# Mutating an antibody Fv against a Miltoncostaea universal stress protein

Target, a universal stress protein from Miltoncostaea (possibly one domain of it): MTTAYHHIACCLDDSDAARRALEEARRLRAIGEGRLSLVHVAQFPLPYAIGFGAPQPNPADLLDAARGWLEETAADVPEASPVLLEGYPPAETCAWAADNAVDLIICAAHRSLPQRLALGSFAHYMVNHAPCPVLVLRARPQAEGRR

Starting Fv, numbered sequentially along each chain: VH: QVQLVQSGAEVKKPGSSVKVSCKASGGNISLLAISWVRQAPGQGLEWMGWIFPKKGEINYAQKFQGRVIITADESSNTAYMELNSLKSEDTAVYYCAKDRLSYYLSEDDSIPSALDIWGQGTMVTVSS VL: DIVLTQTPLSLPVSLGDQASISCRSSQSLLDRYGLSSLHWYLQKPGQSPKLLIYKAFIQASGVPDRFSGSGSGTDFTLKISRVEAEDLGVYFCSQTTESGIVTFGAGTKLELK

A model of the two together, with the target as the first chain:
């Protein structure tokens, strides 16, 4: 009898692919009127990966900026709850999903323009490690008139 | 959200054992890292050990090594802490708590972190 | 063995005061990612501890903005910008090693004057 999802987690970043994933998450949530969470993971740079002499970013400032971006993005999606995490994005997303009874994770196949043969590292991690079903969205092929 | 509900209060005699349960809801115990922490009356918090079934990891505080056994049962979604050879100084409230875990590397490299969800506590009194 | 020393052990306040609680570690708590594995909990009377701040400065979900954490390495501070009645209780700092060993400070009791 239960054919709808109770808690959908939509993985967000600032890419066009994530925006399309969000559109699908909204459509699927509407079917069952479940929870929709917009999950963004802020990743801190490793200290030794920052160049010598460059100012080190303040982790608190990085989180504040990510929060602002997420809240602005979520403002257009009143049915969803924004979720800000920090760390390695695919692992933190999977852990959060397990802790919050997420029954569908929606993410894009790639952060950028489509690649025909391989998943991006985020989606690859999700399909192998997620605690629930994962919907991976690929860009639609464009069909152009040939004559 | 994950919730942890513990078994009820117990009164025990010295030399006996106690087994406290911690039932998870809203999550799968096999995917949770569960710590056990105790608090003697009027005292601070004392970590006893943890279990993380997904990685097959069990660690005990040195003070309790040999007396504590921490287990998890996936079928009942419940973690257990058993403390043997009880003494009067083992009188305390025993808590289970979920570790938030942090992941800063790729893959499944989990790093223990803070205890973000706690059970309600189980009073164990050891008296003659 | 890591030892956490909290000061003060008792902190009398009036409602609306700013409060500051210190935690000092015998060893650096910096991990290889530049974050300190130092966390803060509040235990209200008759309740389980509740996580307030983790990794020295990150607020846990649902924690009011009046709570803030600072410090790195060995010296850490929890601040409450305006104390409310619901903030009274015992504050514990803790550390977690990469192997999962947890140590708690002795606690600081925040109480009314």
């Amino acid at each position: 009898m239960t054919t709808a999802y109770h808690h959908i987690a939509c993985c967000l970043d600032d890419s066009d692919a994530a925006r399309r994933a969000l559109e699908e998450a909204r459509r699927l949530r509407a079917i069952g009127e479940g929870r929709l969470s917009l999950v963004h993971v802020a990743q801190f740079p490793l200290p030794y990966a920052i160049g010598f002499g460059a100012p080190q970013p303040n982790p608190a400032d990085l989180l504040d900026a990510a929060r602002g971006w997420l809240e602005e993005t979520a403002a257009d999606v009143p049915e969803a709850s924004p979720v800000l995490l920090e760390g390695y994005p695919p692992a933190e997303t999977c852990a959060w999903a397990a802790d919050n009874a997420v029954d569908l994770i929606i993410c894009a196949a790639h952060r950028s323009l489509p690649q025909r043969l391989a998943l991006g590292s985020f989606a690859h991690y999700m399909v192998n490690h997620a605690p629930c079903p994962v919907l991976v969205l690929r860009a639609r092929p464009q069909a152009e008139g040939r004559r | 959200q994950v919730q942890l509900v513990q078994s009820g209060a117990e009164v025990k005699k010295p030399g006996s054992s106690v087994k406290v349960s911690c039932k998870a809801s809203g999550g799968n115990i096999s995917l949770l890292a569960i710590s056990w922490v105790r608090q003697a009356p009027g005292q601070g918090l004392e970590w006893m050990g943890w279990i993380f079934p997904k990685k097959g990891e069990i660690n005990y505080a040195q003070k309790f090594q040999g007396r504590v056994i921490i287990t998890a049962d996936e079928s009942s979604n419940t973690a257990y802490m058993e403390l043997n050879s009880l003494k009067s100084e083992d009188t305390a409230v025993y808590y289970c708590a979920k570790d938030r875990l942090s992941y800063y590397l790729s893959e499944d490299d989990s790093i223990p972190s803070a205890l973000d969800i706690w059970g309600q506590g189980t009073m164990v009194t050891v008296s003659s | 063995d890591i030892v956490l020393t909290q000061t003060p052990l008792s902190l009398p306040v009036s409602l609306g005061d700013q409060a500051s609680i210190s935690c000092r570690s015998s060893q650096s708590l910096l991990d290889r990612y530049g974050l300190s594995s130092l966390h803060w909990y509040l235990q209200k009377p008759g309740q389980s501890p509740k996580l307030l701040i983790y990794k020295a400065f990150i607020q846990a979900s649902g924690v009011p903005d009046r709570f803030s954490g600072s410090g790195s390495g060995t010296d850490f501070t929890l601040k409450i910008s305006r104390v409310e009645a619901e903030d009274l209780g015992v504050y514990f700092c803790s550390q977690t090693t990469e192997s999962g060993i947890v140590t708690f400070g002795a606690g600081t009791k925040l109480e009314l004057k």

All structures and binding outcomes here were predicted by computation, not measured.

## 1. Heavy positions 106 and 107

For heavy p.Ser106Arg + p.Glu107Asp, the prediction was a binder likely looser than the starting design. In CDR-H3, Ser106 had only grazed target Tyr88, while Glu107 had lightly touched target Tyr88, Ala91 and Tyr125. The candidate could not be placed reliably on the target, so its new contacts were unknown. A bulky arginine may have crowded this edge, but the two mutations were not separated. The starting design remained the current lead.

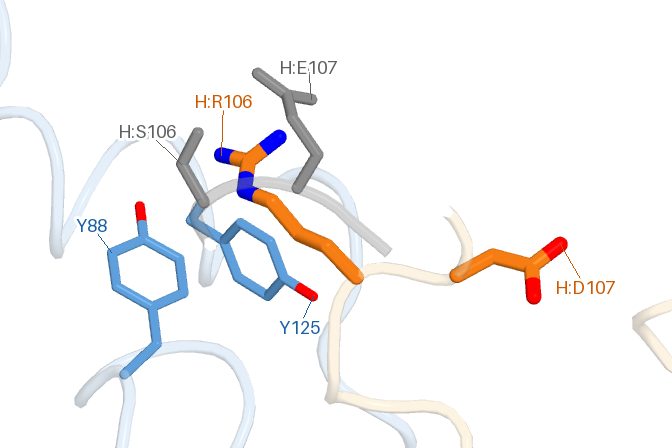
Heavy p.Ser106Arg + p.Glu107Asp overlaid on the starting pose near target Tyr88 and Tyr125, with old side chains gray, new ones orange and target residues blue. Here and below, any dashes link polar atoms that lie close in one sampled model; the discussion ignores those that don't recur across predictions.

## 2. Heavy position 105, light positions 54 and 101

The heavy p.Leu105Ala + light p.Tyr54Arg + light p.Ile101Val candidate was predicted to engage the target more strongly than the current lead did. Light Tyr54, a framework residue, had packed against and hydrogen-bonded to Glu86 on a target strand. Arg54 formed a salt bridge with that glutamate instead, while heavy Arg100 lost its own bridge to it.

Heavy Ala105 in CDR-H3 brushed target Tyr88 as leucine had, and light position 101 in CDR-L3 made no stable contact with either side chain. The new charge pair was a plausible source of the gain, though this candidate alone could not establish that. All three mutations were carried forward.

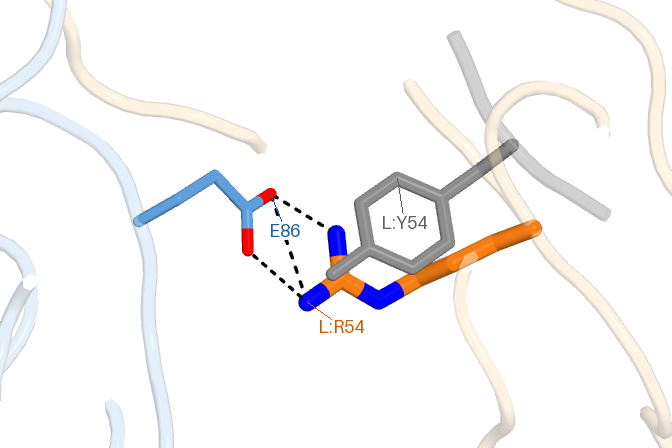
Light p.Tyr54Arg beside target Glu86.

## 3. Heavy positions 104 and 107, light position 34

With heavy p.Tyr104Asn + heavy p.Glu107Asp + light p.Gly34Ala in place, the binder was predicted to underperform the current lead by a wide margin. In the lead, heavy Tyr104 lay against target Phe44, Pro45 and Gly87, and heavy Glu107 packed against target Tyr125 and hydrogen-bonded to target His129. Light Gly34 in CDR-L1 skimmed target Pro59. No dependable pose emerged. A small, polar asparagine would cover the Phe44 patch poorly, although any of the mutations could have contributed.

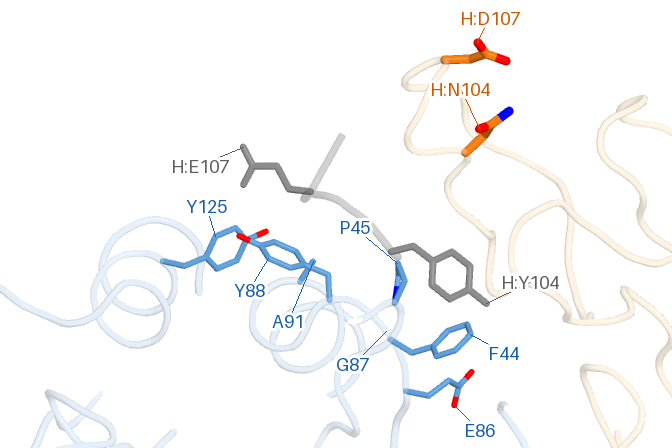
Heavy p.Tyr104Asn + p.Glu107Asp overlaid on the lead's pose, with target residues including Phe44, Pro45, Gly87 and Tyr125.

## 4. Heavy positions 105 and 107, light position 54

The heavy p.Ala105Leu + heavy p.Glu107Asp + light p.Arg54Tyr candidate probably bound much worse, according to the prediction. It reversed two earlier mutations, removing the arginine that paired with target Glu86 and restoring leucine beside target Tyr88. It also shortened the heavy side chain that had reached target Tyr125 and His129. Its pose was too uncertain to interpret, and the lost salt bridge was only one possible cause.

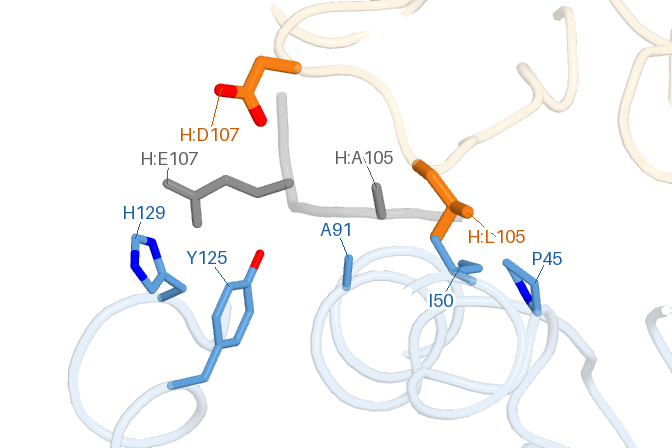
Heavy p.Ala105Leu + p.Glu107Asp overlaid on the lead's pose, with target Pro45, Ile50, Ala91, Tyr125 and His129.

## 5. Light position 57

Light p.Phe57Tyr came out as a heavy loser for predicted binding. Phe57 in CDR-L2 had rested on Pro59, Ala60 and Leu63, a nonpolar face of a target helix. Tyrosine adds only a hydroxyl, yet the candidate had no trustworthy pose. Burying a polar group without a hydrogen-bond partner is costly, which may explain why this patch favored the plain ring.

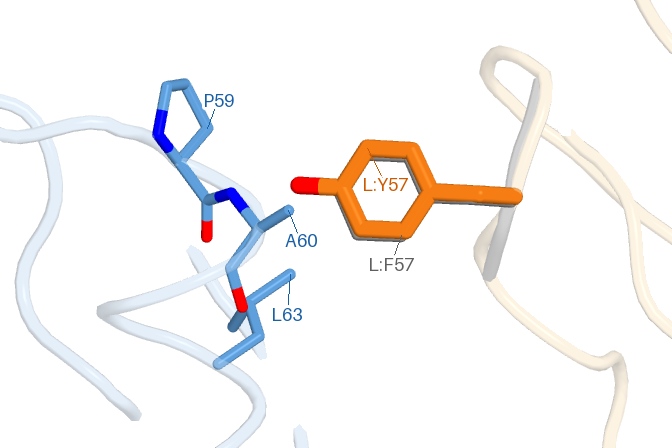
Light p.Phe57Tyr overlaid on the lead's pose against target Pro59, Ala60 and Leu63.

## 6. Heavy position 107, light position 56

For heavy p.Glu107Asp + light p.Ala56Gly, the prediction was a binder likely tighter than the current lead. Heavy Asp107 kept the packing against target Tyr125 but lost glutamate's hydrogen bond to target His129. Light position 56 in CDR-L2 had no lasting contact before or after.

The contacts did not explain the gain, and neither mutation could claim it alone. Still, Asp107 had appeared in three unsuccessful candidates, so a mutation found in a losing combination was not necessarily harmful itself. Both mutations joined the lead.

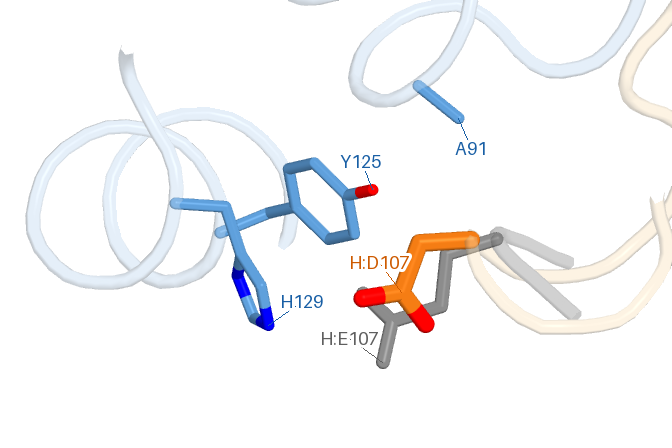
Heavy p.Glu107Asp near target Ala91, Tyr125 and His129.

## 7. Light position 36

The light p.Ser36Asn candidate was predicted to engage the target far less strongly than the current lead did. Ser36 in CDR-L1 had no steady contact with the target, and the asparagine version yielded no reliable complex, so contacts offered no explanation. The larger side chain may have disturbed the loop carrying light Leu35, which had packed against target Phe44 and Pro59 in the starting design.

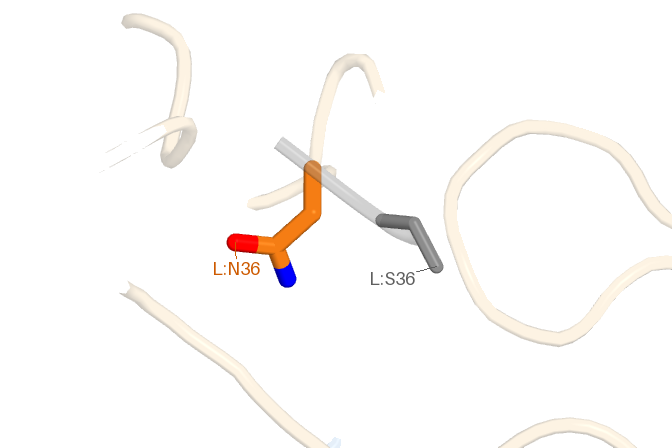
Light p.Ser36Asn, with no target residue close enough to be drawn.

## 8. Heavy position 104

With heavy p.Tyr104Leu in place, the binder was expected to fall far short of the current lead. The CDR-H3 tyrosine had spanned target Phe44, Pro45 and Gly87, whereas the leucine candidate found no convincing pose. Hydrophobicity alone was apparently insufficient. A broad, flat ring can lie against proline and the exposed backbone of glycine in a way that neither leucine nor the earlier asparagine can.

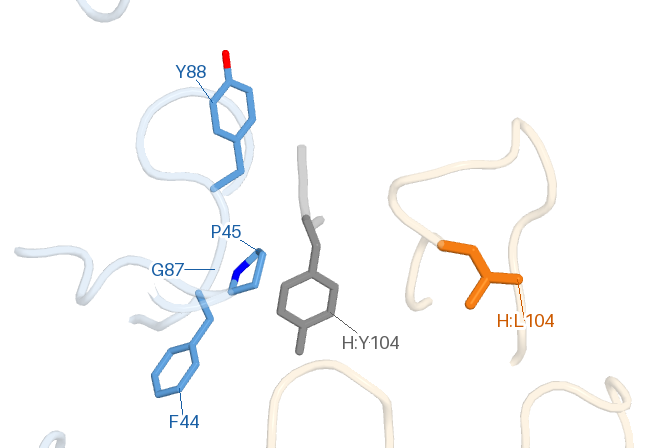
Heavy p.Tyr104Leu overlaid on the lead's pose near target Phe44, Pro45, Gly87 and Tyr88.

## 9. Light position 54

The light p.Arg54Tyr candidate probably bound much worse, going by the computation. It gave up the salt bridge to target Glu86, and no well-defined pose remained. Because this reversion was made alone, it isolated the value of Arg54 in the current lead and supported the inference that arginine had contributed to the gain in candidate 2.

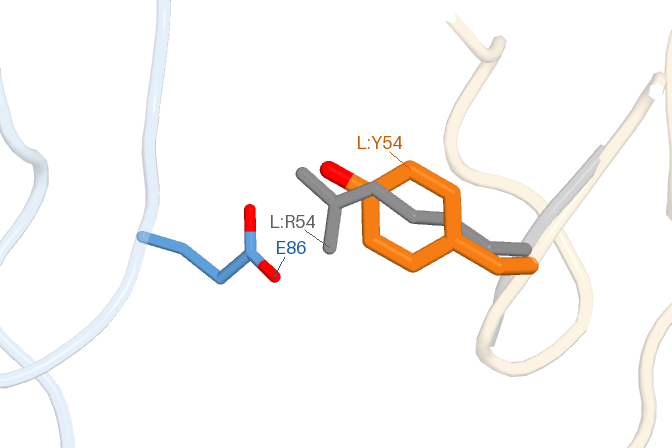
Light p.Arg54Tyr overlaid on the lead's pose beside target Glu86.

## 10. Heavy position 107, light positions 37 and 60

Heavy p.Asp107Glu + light p.Ser37Tyr + light p.Ala60Tyr came out roughly neutral for predicted binding. Heavy Glu107 did not keep aspartate's packing against target Tyr125. Neither new light tyrosine, at 37 in CDR-L1 or 60 in CDR-L2, made a steady contact, and nor had the small residues they replaced. Elsewhere, light Lys55 gained a salt bridge to target Glu86. These changes may have offset one another or simply mattered little, and none was kept.

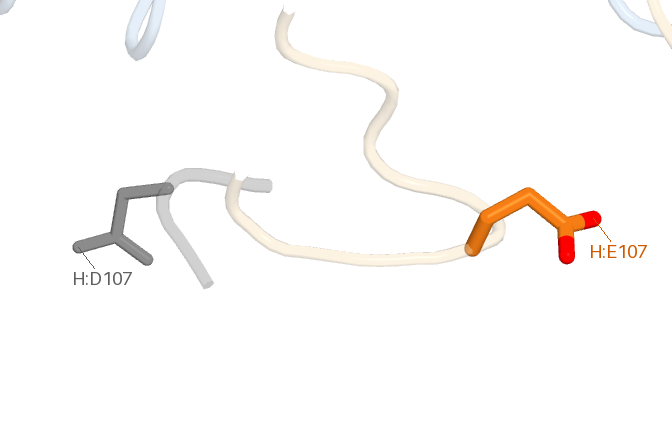
Heavy p.Asp107Glu, with the previous binder overlaid on the new pose and no target residue close enough to be drawn.

## 11. Heavy position 116, light positions 55 and 58

For heavy p.Asp116Val + light p.Lys55Arg + light p.Ile58Glu, the prediction was a binder likely far looser than the current lead. Heavy Asp116 in CDR-H3 had sat near the like-charged target Asp99. In CDR-L2, light Lys55 had no stable contact in the lead, while light Ile58 packed against target Leu63 and Glu86.

The candidate's placement was unresolved. Glu58 would bring a negative charge against both a leucine and another glutamate, which could have outweighed any relief near Asp99, but its effect was not isolated.

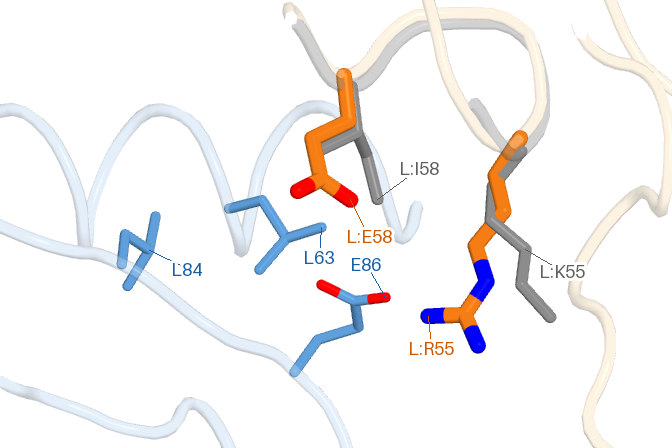
Light p.Lys55Arg + p.Ile58Glu overlaid on the lead's pose near target Leu63, Leu84 and Glu86.

## 12. Light position 57

The light p.Phe57Trp candidate was predicted to engage the target less strongly than the current lead did. Tryptophan retained phenylalanine's contacts with target Pro59, Ala60 and Leu63, but neighboring light Ile58 lost its packing against Leu63. The larger ring may have pushed its neighbor off the helix. Together with the tyrosine result, this suggested a patch with little tolerance for added bulk or polarity.

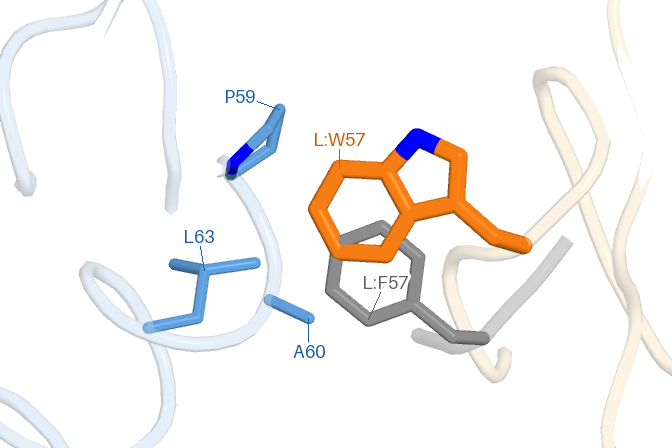
Light p.Phe57Trp against target Pro59, Ala60 and Leu63.

## 13. Light position 54

With light p.Arg54Lys in place, the binder was predicted to underperform the current lead severely. Lysine preserved the positive charge, yet no credible pose replaced the one in which arginine bridged to target Glu86. Charge alone therefore seemed inadequate. Arginine reaches farther, and its flat guanidinium group can offer paired hydrogen bonds to a carboxylate, a geometry neither lysine nor tyrosine reproduces.

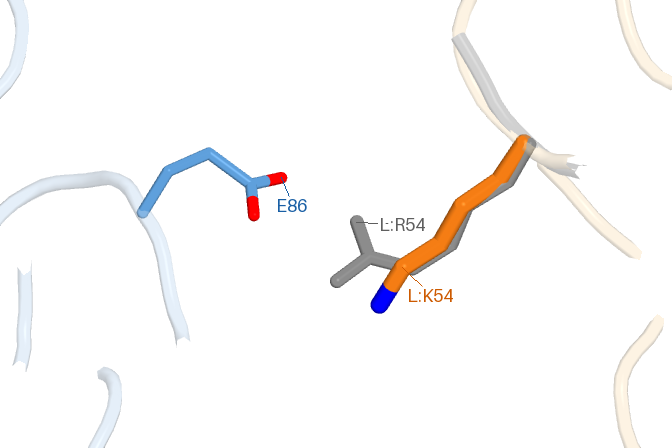
Light p.Arg54Lys overlaid on the lead's pose beside target Glu86.

## 14. Heavy position 110

The heavy p.Ser110Gly candidate probably bound better, according to the prediction. Neither serine nor glycine at this CDR-H3 position touched the target consistently, so direct contacts did not account for the gain. Glycine permits backbone angles that other residues disfavor and may have helped the long loop settle into its binding shape. This candidate became the current lead.

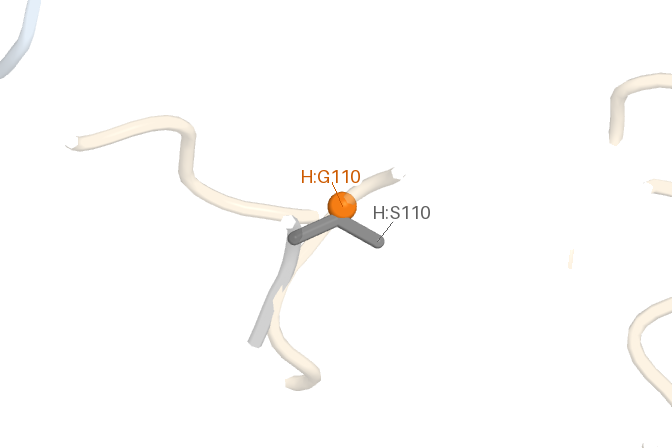
Heavy p.Ser110Gly, with no target residue close enough to be drawn.

## 15. Light position 54

Light p.Arg54Tyr, now alongside heavy Gly110, came out as a major loser for predicted binding. This time the contacts could be read: tyrosine packed against and hydrogen-bonded to target Glu86 in place of arginine's salt bridge. Heavy Arg100 and light Lys55 both gained bridges to Glu86, and heavy Val2 gained a backbone hydrogen bond with target Asp99.

These additions did not compensate, and the contacts alone did not explain so large a drop. The specific fit of Arg54 apparently mattered more than how many partners Glu86 had.

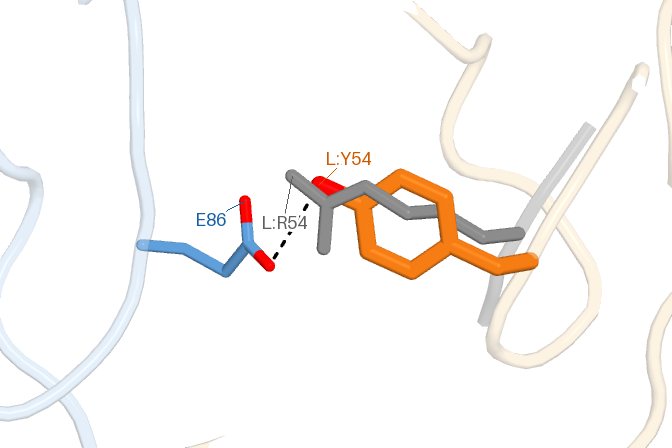
Light p.Arg54Tyr next to target Glu86.

## 16. Heavy position 103

For heavy p.Tyr103Val, the prediction was a binder likely much looser than the current lead. Tyr103 in CDR-H3 had packed along Ala91, Glu92 and Ala95 of a target helix. It also made a backbone-to-backbone hydrogen bond with target Tyr88 and another hydrogen bond, involving backbone, with Glu92. The valine candidate could not be positioned with confidence. Its short, branched side chain would probably leave the alanines uncovered and might strain the loop's backbone pairing.

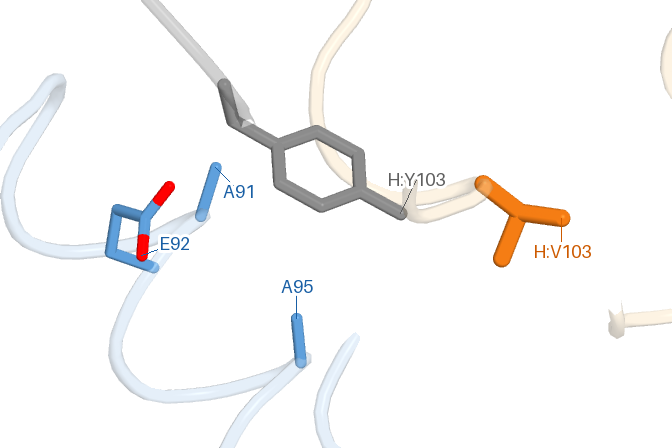
Heavy p.Tyr103Val overlaid on the lead's pose near target Ala91, Glu92 and Ala95.

## 17. Heavy positions 26, 103 and 116

The heavy p.Gly26Ala + p.Tyr103Phe + p.Asp116Asn candidate was predicted to engage the target far less strongly than the current lead did. Gly26 in CDR-H1 had grazed target Ala98, Tyr103 had lain along the Ala91 to Ala95 stretch, and Asp116 had been close to target Asp99. Again there was no dependable pose. Phenylalanine kept the ring but lacked the hydroxyl, alanine restricted the backbone, and asparagine removed a charge that might help organize CDR-H3. The responsible change could not be identified.

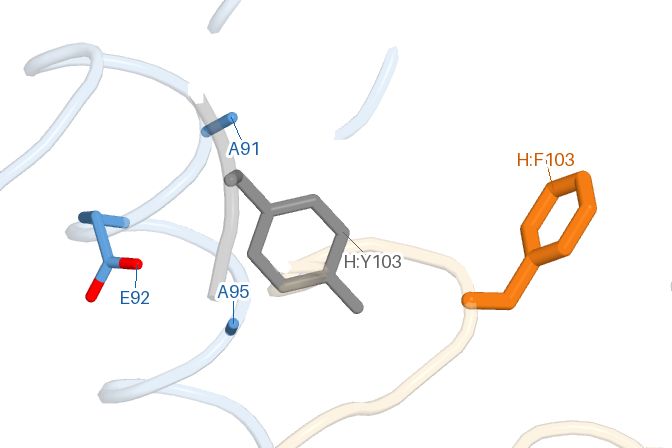
Heavy p.Tyr103Phe overlaid on the lead's pose near target Ala91, Glu92 and Ala95.

## The best design and what the target favored

Candidate 14 was the best overall, with a confidently modelled interface and far better predicted binding than the start. It carried heavy p.Leu105Ala + p.Glu107Asp + p.Ser110Gly and light p.Tyr54Arg + p.Ala56Gly + p.Ile101Val.

Final sequence: VH: QVQLVQSGAEVKKPGSSVKVSCKASGGNISLLAISWVRQAPGQGLEWMGWIFPKKGEINYAQKFQGRVIITADESSNTAYMELNSLKSEDTAVYYCAKDRLSYYASDDDGIPSALDIWGQGTMVTVSS VL: DIVLTQTPLSLPVSLGDQASISCRSSQSLLDRYGLSSLHWYLQKPGQSPKLLIRKGFIQASGVPDRFSGSGSGTDFTLKISRVEAEDLGVYFCSQTTESGVVTFGAGTKLELK

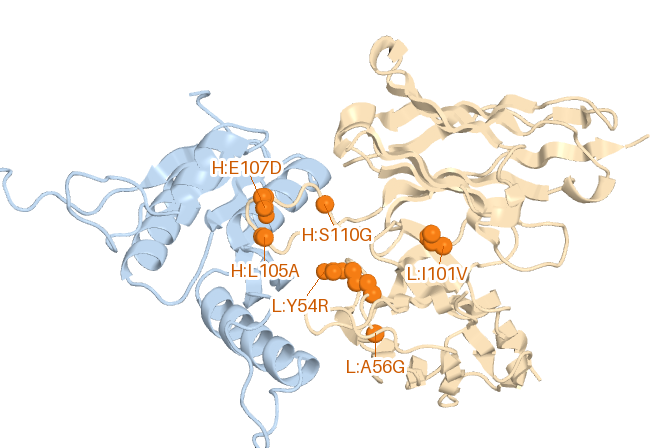
The whole final complex, with the target pale blue, the binder pale orange and side chains that differ from the start as orange spheres.

The predictions favored positive side chains facing the target's acidic residues. Light position 54 needed arginine opposite target Glu86, with neither lysine nor tyrosine an adequate substitute. Heavy Lys98 and Arg100 bridged to target Asp99 and Glu92, although neither was varied.

They also favored closely fitted rings: heavy Tyr103 along target Ala91, Glu92 and Ala95, heavy Tyr104 over target Phe44, Pro45 and Gly87, and light Phe57 on target Pro59, Ala60 and Leu63. Light Tyr33, Leu35 and Ile58 extended this packing, and heavy Ser106 rested against target Tyr88. Away from direct contact, glycine was preferred at heavy 110 and serine at light 36.

The predictions argued against replacing heavy Tyr103 or Tyr104 with smaller, nonaromatic residues and against enlarging or hydroxylating light Phe57. On weaker evidence from combined mutations, they also disfavored an acid at light 58 and removal of heavy Asp116, despite its closeness to target Asp99.